The target was a bacterial XRE family transcriptional regulator.

Target sequence: MTDPSSDSELLRGTGNLFADLGLADSSLRQLRAILAAEIIKTLDTERLTVRDAEARTGIAAADFSRIRQVRLDRFTIDRLMRILDRLNRDVRINISVTPRRGSALAA

Starting binder sequence: MDKELIKKLVKRTEKELGVGFEPIPSLENDYMNFKNKEKPAIQFRLTERDGRFALVVFLRINKNDKEVVDVAPDITFDQAFKGIVKFIRKYLNQ

All structures and effects described here were computed from models and their interface scores, not measured by experiment.

## Candidate 1: D70S

The replacement D70S, in the binder's fifth strand, improved predicted binding. D70 had packed against target L17 and F18 and hydrogen-bonded to their backbone and to Q30, whereas serine only grazed target G15. Other bonds to target L17 and Q30 disappeared too, but binder D30 and T47 gained hydrogen bonds to target S65 and the Q69 backbone, and binder F58 reached target K41. Holding a charged carboxylate against hydrophobic residues may have cost more than its bonds repaid. This candidate became the current lead.

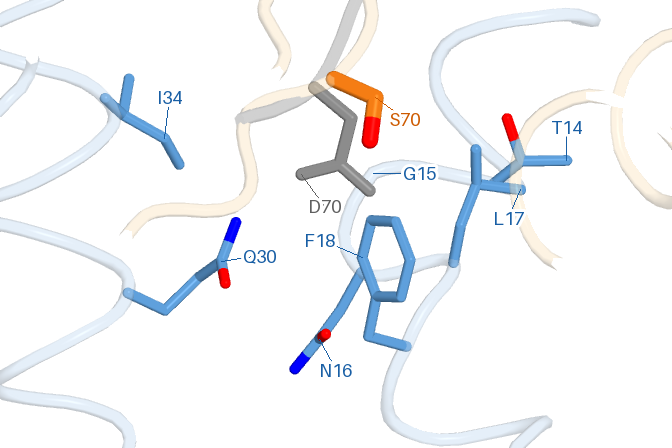
Binder D70S near target L17, F18 and Q30, with the old side chain in gray, the new one in orange and target residues in blue. In every panel, a dashed line is a polar contact in that particular model; the text counts only contacts that most of the models share.

## Candidate 2: T47S/V57L

With T47S/V57L, in the third and fourth strands, computed binding went down. T47 had packed on target Q69 and bonded to its backbone, but serine hardly reached it. V57 had no steady partner, and leucine merely brushed target L17 and F18. The binder also shifted, losing packing on target S8, I40 and K41. Either replacement could have been responsible, and the pair was dropped.

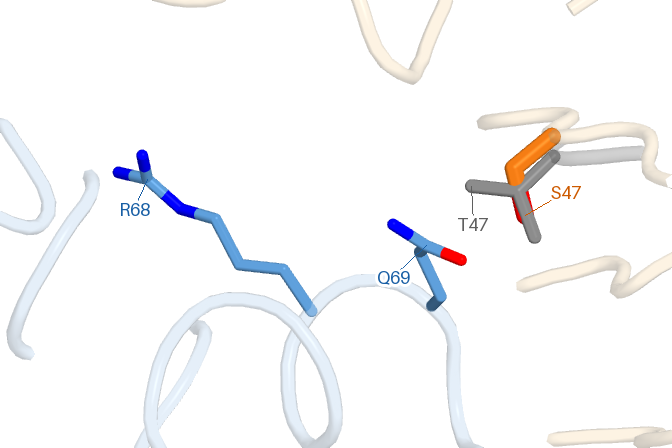
Binder T47S beside target R68 and Q69.

## Candidate 3: L59F

L59F, in the fourth strand, left predicted binding essentially unchanged. Phenylalanine lay against target D7, S8 and L11, just as leucine had. Elsewhere, contacts gained around target L48 to V50 were accompanied by a loss at target T14. The site apparently had room for a ring without rewarding it, so L59 stayed.

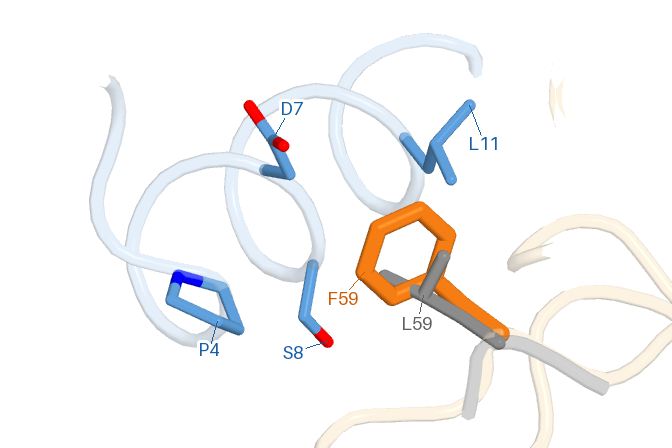
Binder L59F with target P4, D7, S8 and L11.

## Candidate 4: Q79R

The Q79R candidate was expected to be a much weaker binder than the current lead. Q79, in the second helix, had rested on target L23. With arginine there, no reliable arrangement of the complex emerged, so its contacts could not be interpreted. A long, charged side chain may have suited this hydrophobic neighborhood poorly. Q79 was retained.

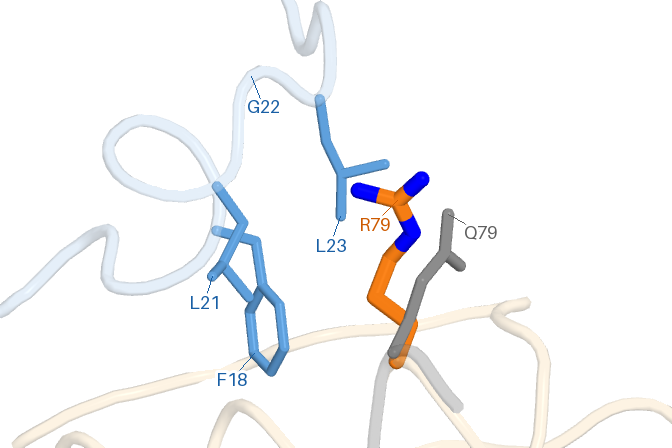
Binder Q79R near target F18, L21 and L23, with the variant laid onto the earlier design's pose.

## Candidate 5: E28D/T47S

E28D/T47S was inferior to the current lead by the score. In a binder loop, E28 had packed on target R68, and the shorter aspartate formed a salt bridge with it. Serine at 47 still touched target Q69 but lacked threonine's hydrogen bond to its backbone, and binder K82 left target L21. These losses may have outweighed the new charge pair, although the two replacements could not be judged separately. The candidate was set aside.

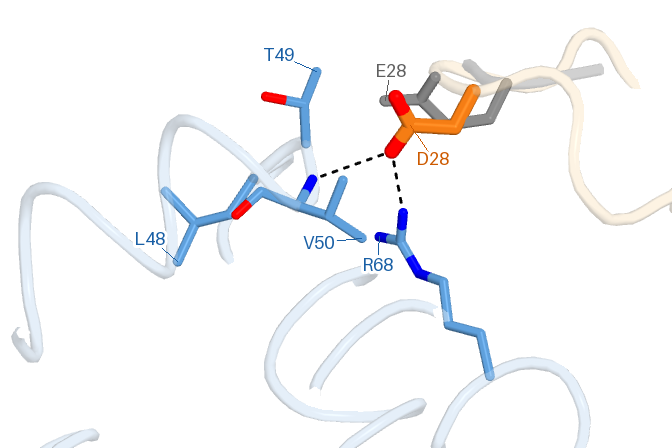
Binder E28D with target L48, T49, V50 and R68.

## Candidate 6: E28D/R45H

Combining E28D with R45H was predicted to boost binding greatly. Where E28 had only packed on target R68, D28 formed a salt bridge with it, packed on target T49 and V50, and hydrogen-bonded to the V50 backbone. In the third strand, histidine kept arginine's packing on target I40 but exchanged a salt bridge with target D44 for a hydrogen bond to the R68 backbone. Binder L27 and F58 added packing on target L48 and I40, while some contacts near the target's N terminus were lost.

The two shorter side chains plausibly let the binder settle closely around target R68, engaging both its charge and its backbone. Neither was tested alone, so the credit belonged to the pair, and both were carried forward in the current lead.

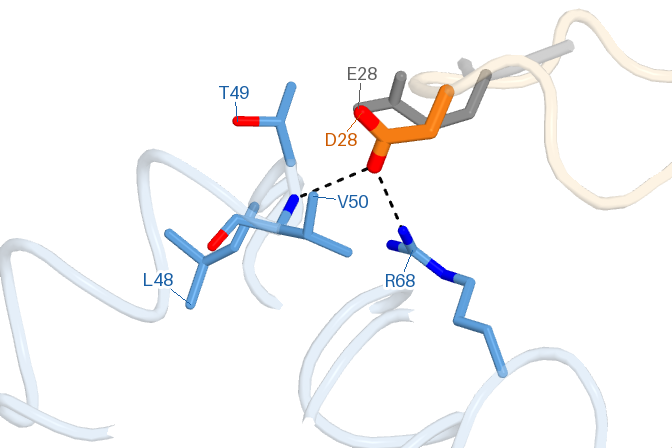
Binder E28D shown against target L48, T49, V50 and R68.

## Candidate 7: L27V/K86W

Predicted binding held about level with L27V/K86W. The loop valine kept leucine's contact with target R47 and touched T49 in place of L48. In the second helix, tryptophan packed on target L17, which lysine had scarcely reached, but neighboring binder F87 lost its own contact there. The candidate seemed largely to trade one contact for another and was not adopted.

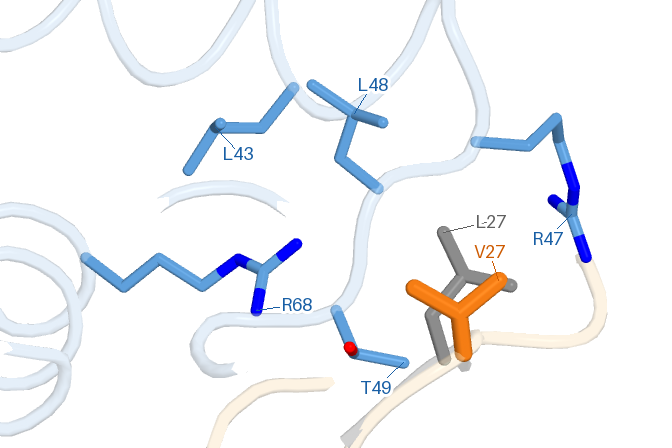
Binder L27V among target R47, L48, T49 and R68.

## Candidate 8: V68Y/V71Y

Two replacements in the fifth strand, V68Y/V71Y, reduced predicted binding. Binder position 68 moved from target A37 and E38 to I34 and A37. Y71 kept the valine's contact with target A33 and added packing and a hydrogen bond at target N16. However, binder F58 left target K41 for A37, and binder P73 lost target V70. One or both rings may have been too bulky to lie against the target helix without disturbing their neighbors, so the valines stayed.

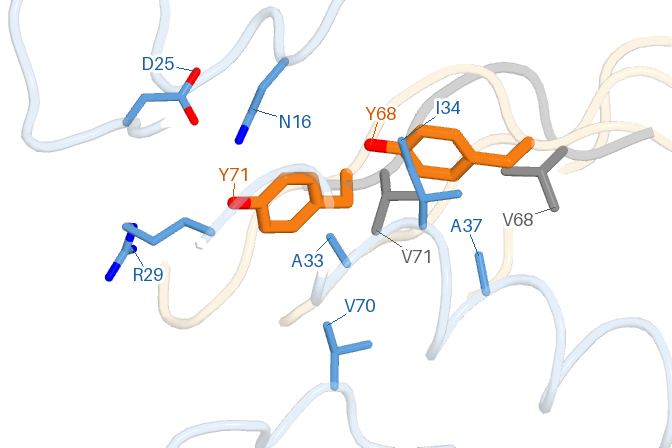
Binder V68Y and V71Y near target N16, A33, I34 and A37.

## Candidate 9: T47S

T47S on its own was about equal to the current lead by the score. Both residues packed on target Q69, and in this lead threonine had no steady backbone hydrogen bond to lose. Its methyl group thus appeared dispensable here, although that did not establish that serine had been harmless in the earlier background. T47 was kept.

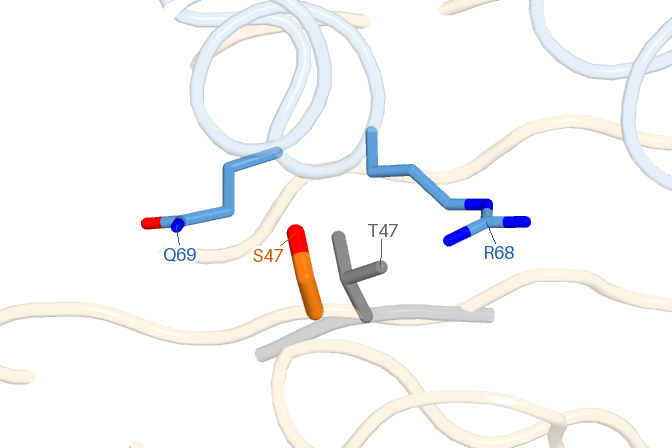
Binder T47S next to target R68 and Q69.

## Candidate 10: D30N

After the loop replacement D30N, computed binding barely moved. Asparagine preserved aspartate's hydrogen bond to target S65, added one to that residue's backbone and packed on target Q69, while binder L27 slipped off target L48. A neutral polar group evidently served as well as a negative one, but offered no reason to change the lead.

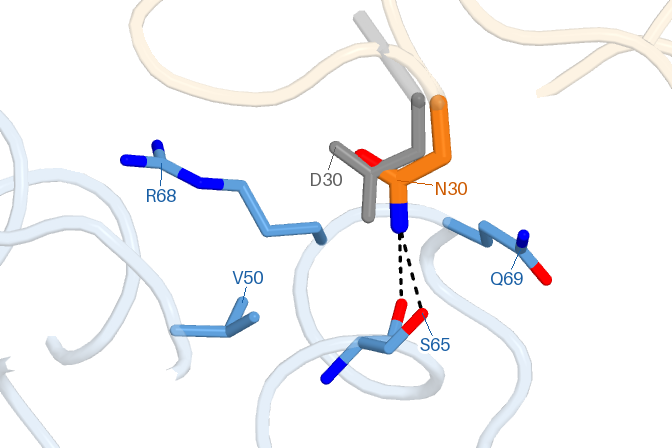
Binder D30N with target V50, S65, R68 and Q69.

## Candidate 11: G83N

G83N, in the second helix, made no clear difference to predicted binding. Glycine had lain at the edge of target L17 and F18, and asparagine found no steady partner. Binder L55 and A72 lost their packing on target F18, as did binder F87 on target L17. The absence of a penalty suggested that these contacts contributed modestly. Glycine remained.

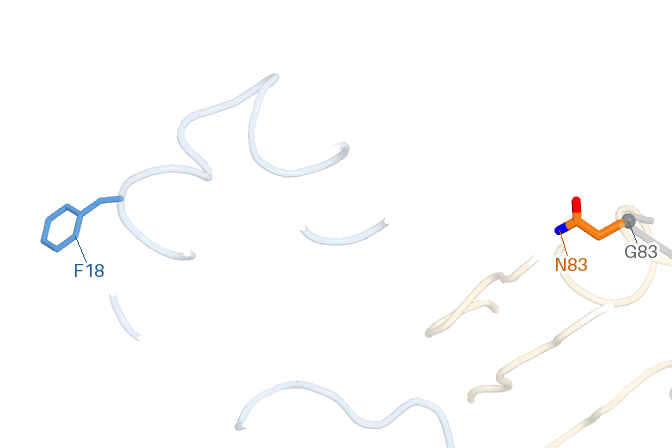
Binder G83N near target F18.

## Candidate 12: V71N

V71N was predicted to diminish binding sharply. Asparagine packed on target A33 just as valine had, while binder E67 came close to the like-charged target E38 and formed a salt bridge with target K41. These contacts did not readily explain so large a drop. Valine favors strands and offers a compact nonpolar surface, whereas asparagine is a poorer strand former and its amide is costly to bury. V71 was therefore retained.

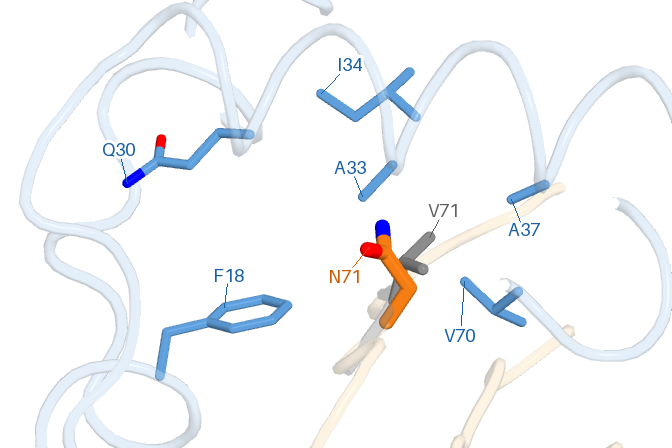
Binder V71N with target Q30, A33, I34 and A37.

## Candidate 13: D28Y/H45I

Computed binding went down steeply with D28Y/H45I. Tyrosine packed on target L43, V50 and R68 and bonded to the L48 backbone, but aspartate's salt bridge to R68 and bond to the V50 backbone were gone. Isoleucine, whose side chain cannot hydrogen-bond, lost histidine's link to the target R68 backbone and hardly touched I40. Binder F58 also left target I40. Hydrophobic bulk apparently could not substitute for this polar network, though the loss could not be divided between the replacements. The lead kept D28 and H45.

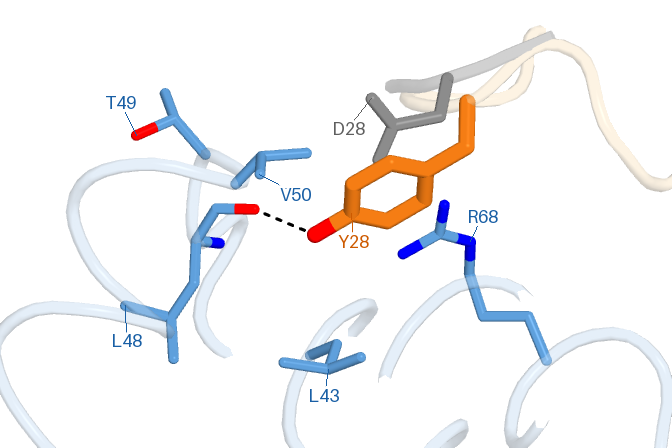
Binder D28Y among target L43, L48, V50 and R68.

## Candidate 14: S70G

The S70G candidate was expected to bind about as well as the current lead. Serine had only skimmed target G13, G15 and F18, and glycine skimmed G15 alone. This supported the idea that D70S had helped by removing aspartate, with little owed to the serine hydroxyl. S70 stayed in place.

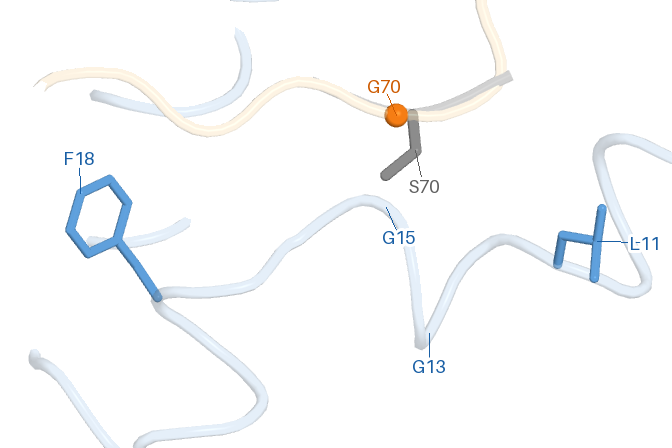
Binder S70G near target L11, G13, G15 and F18.

## Candidate 15: Q94L

At the binder's C terminus, Q94L left predicted binding much as it was. Glutamine had made only glancing contact with target D7, and leucine made none that persisted. A hydrophobic side chain had little to offer with no surface to cover, and it was not kept.

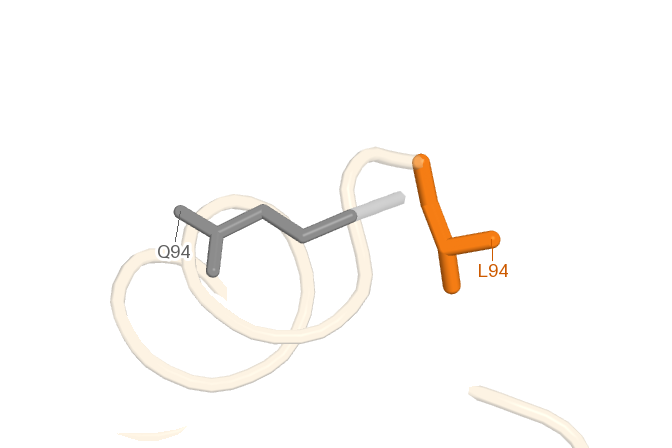
Binder Q94L, with the old binder laid onto the new pose and no target residue close enough to draw.

## Candidate 16: F58W

F58W, in the fourth strand, neither raised nor lowered computed binding appreciably. Tryptophan retained phenylalanine's packing on target I40 and K41 and extended to A37, while other binder residues lost contact with target L17, F18 and E38. Either aromatic residue seemed able to cover this part of the target helix, and F58 remained.

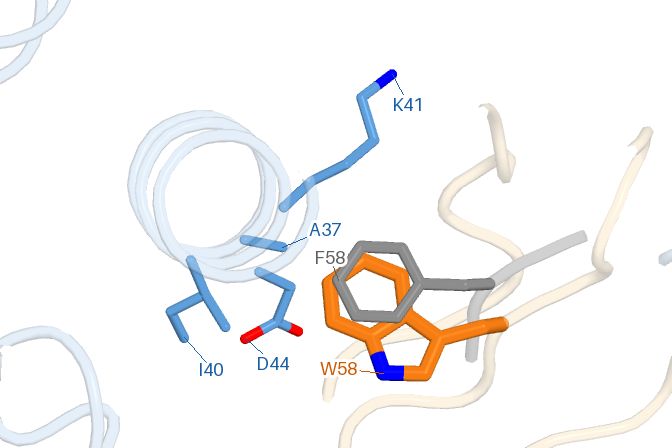
Binder F58W against target A37, I40, K41 and D44.

## Candidate 17: A54K/L55I

A54K/L55I, also in the fourth strand, was expected to be a weaker binder. Lysine kept alanine's packing on target V70 and added a bond to its backbone, and isoleucine touched target F18 as leucine had. Binder P73, however, lost target V70. Crowding by lysine, its charge near target R71, or the altered shape at 55 could each have contributed. Neither replacement was carried forward.

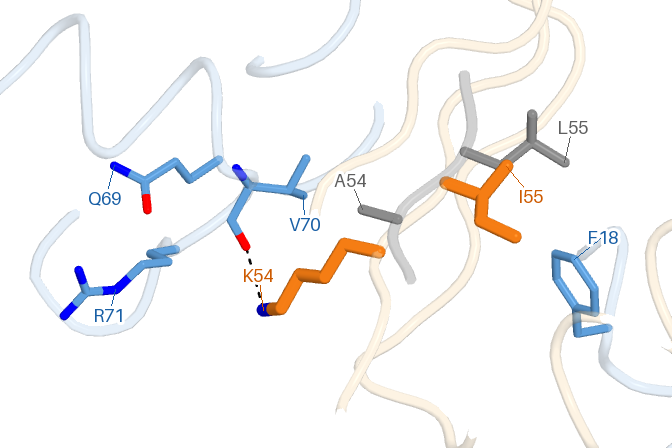
Binder A54K and L55I with target F18, Q69, V70 and R71.

## Candidate 18: K86E

Predicted binding was effectively unchanged by the charge reversal K86E. Lysine had brushed target L17, and glutamate brushed target L21 instead. As with G83N, binder L55 and F87 lost packing on target F18 and L17 without evident cost. This helix position appeared peripheral, and K86 stayed.

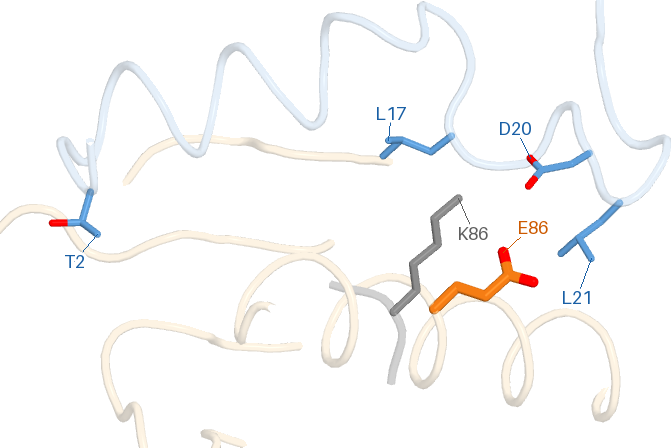
Binder K86E near target L17, D20 and L21.

## Candidate 19: T47L

T47L was far inferior to the current lead by the score. Leucine still packed on target Q69, and the only contact lost was that of binder F58 with target I40, so the contacts gave little explanation. Since serine had been tolerated in this background, the position probably needed a small or hydroxyl-bearing side chain beside the target backbone. The replacement was discarded.

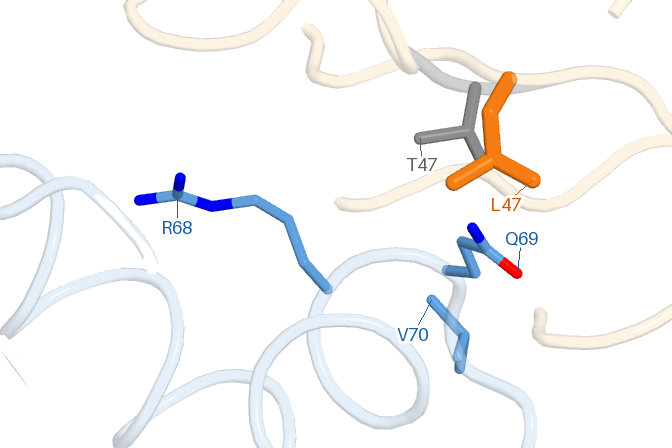
Binder T47L with target R68, Q69 and V70.

## The final design and the target's preferences

The best design was candidate 6, which carried E28D/R45H/D70S. It had a confidently modelled interface and was expected to be a much stronger binder than the starting design.

Final binder sequence: MDKELIKKLVKRTEKELGVGFEPIPSLDNDYMNFKNKEKPAIQFHLTERDGRFALVVFLRINKNDKEVVSVAPDITFDQAFKGIVKFIRKYLNQ

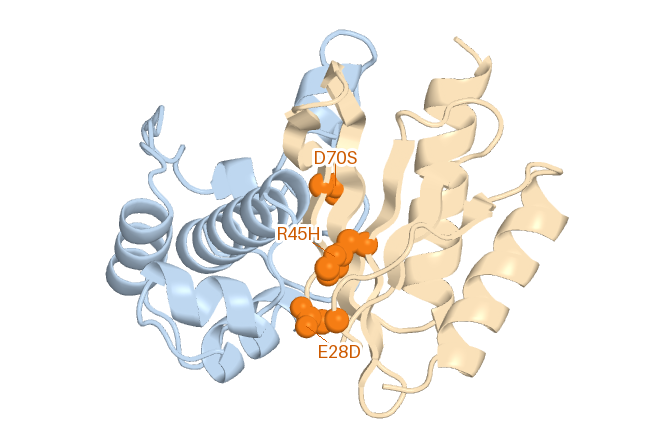
The whole final complex, with the target in pale blue, the binder in pale orange and side chains that differ from the start as orange spheres.

The predictions favored compact polar residues around target R68. Binder D28 paired with its charge and bonded to the target V50 backbone, while binder H45 bonded to the R68 backbone and packed on target I40. Nearby, threonine or serine suited binder position 47 against target Q69, and aspartate or asparagine suited position 30 against target S65.

Along the target helix from A33 to K41, the models favored valine at binder position 71 and accommodated valine at 68 and an aromatic residue at 58. Binder K66 added a salt bridge to target D44. Near target L17 and F18, a small uncharged residue at binder position 70 was preferred to aspartate. Binder positions 83, 86 and 94 tolerated change without gain.

The predictions argued most strongly against binder N71, L47 and R79 and the combination Y28/I45, and also against the pairs Y68/Y71 and K54/I55. Overall, they favored short side chains with well-matched polar partners over added bulk.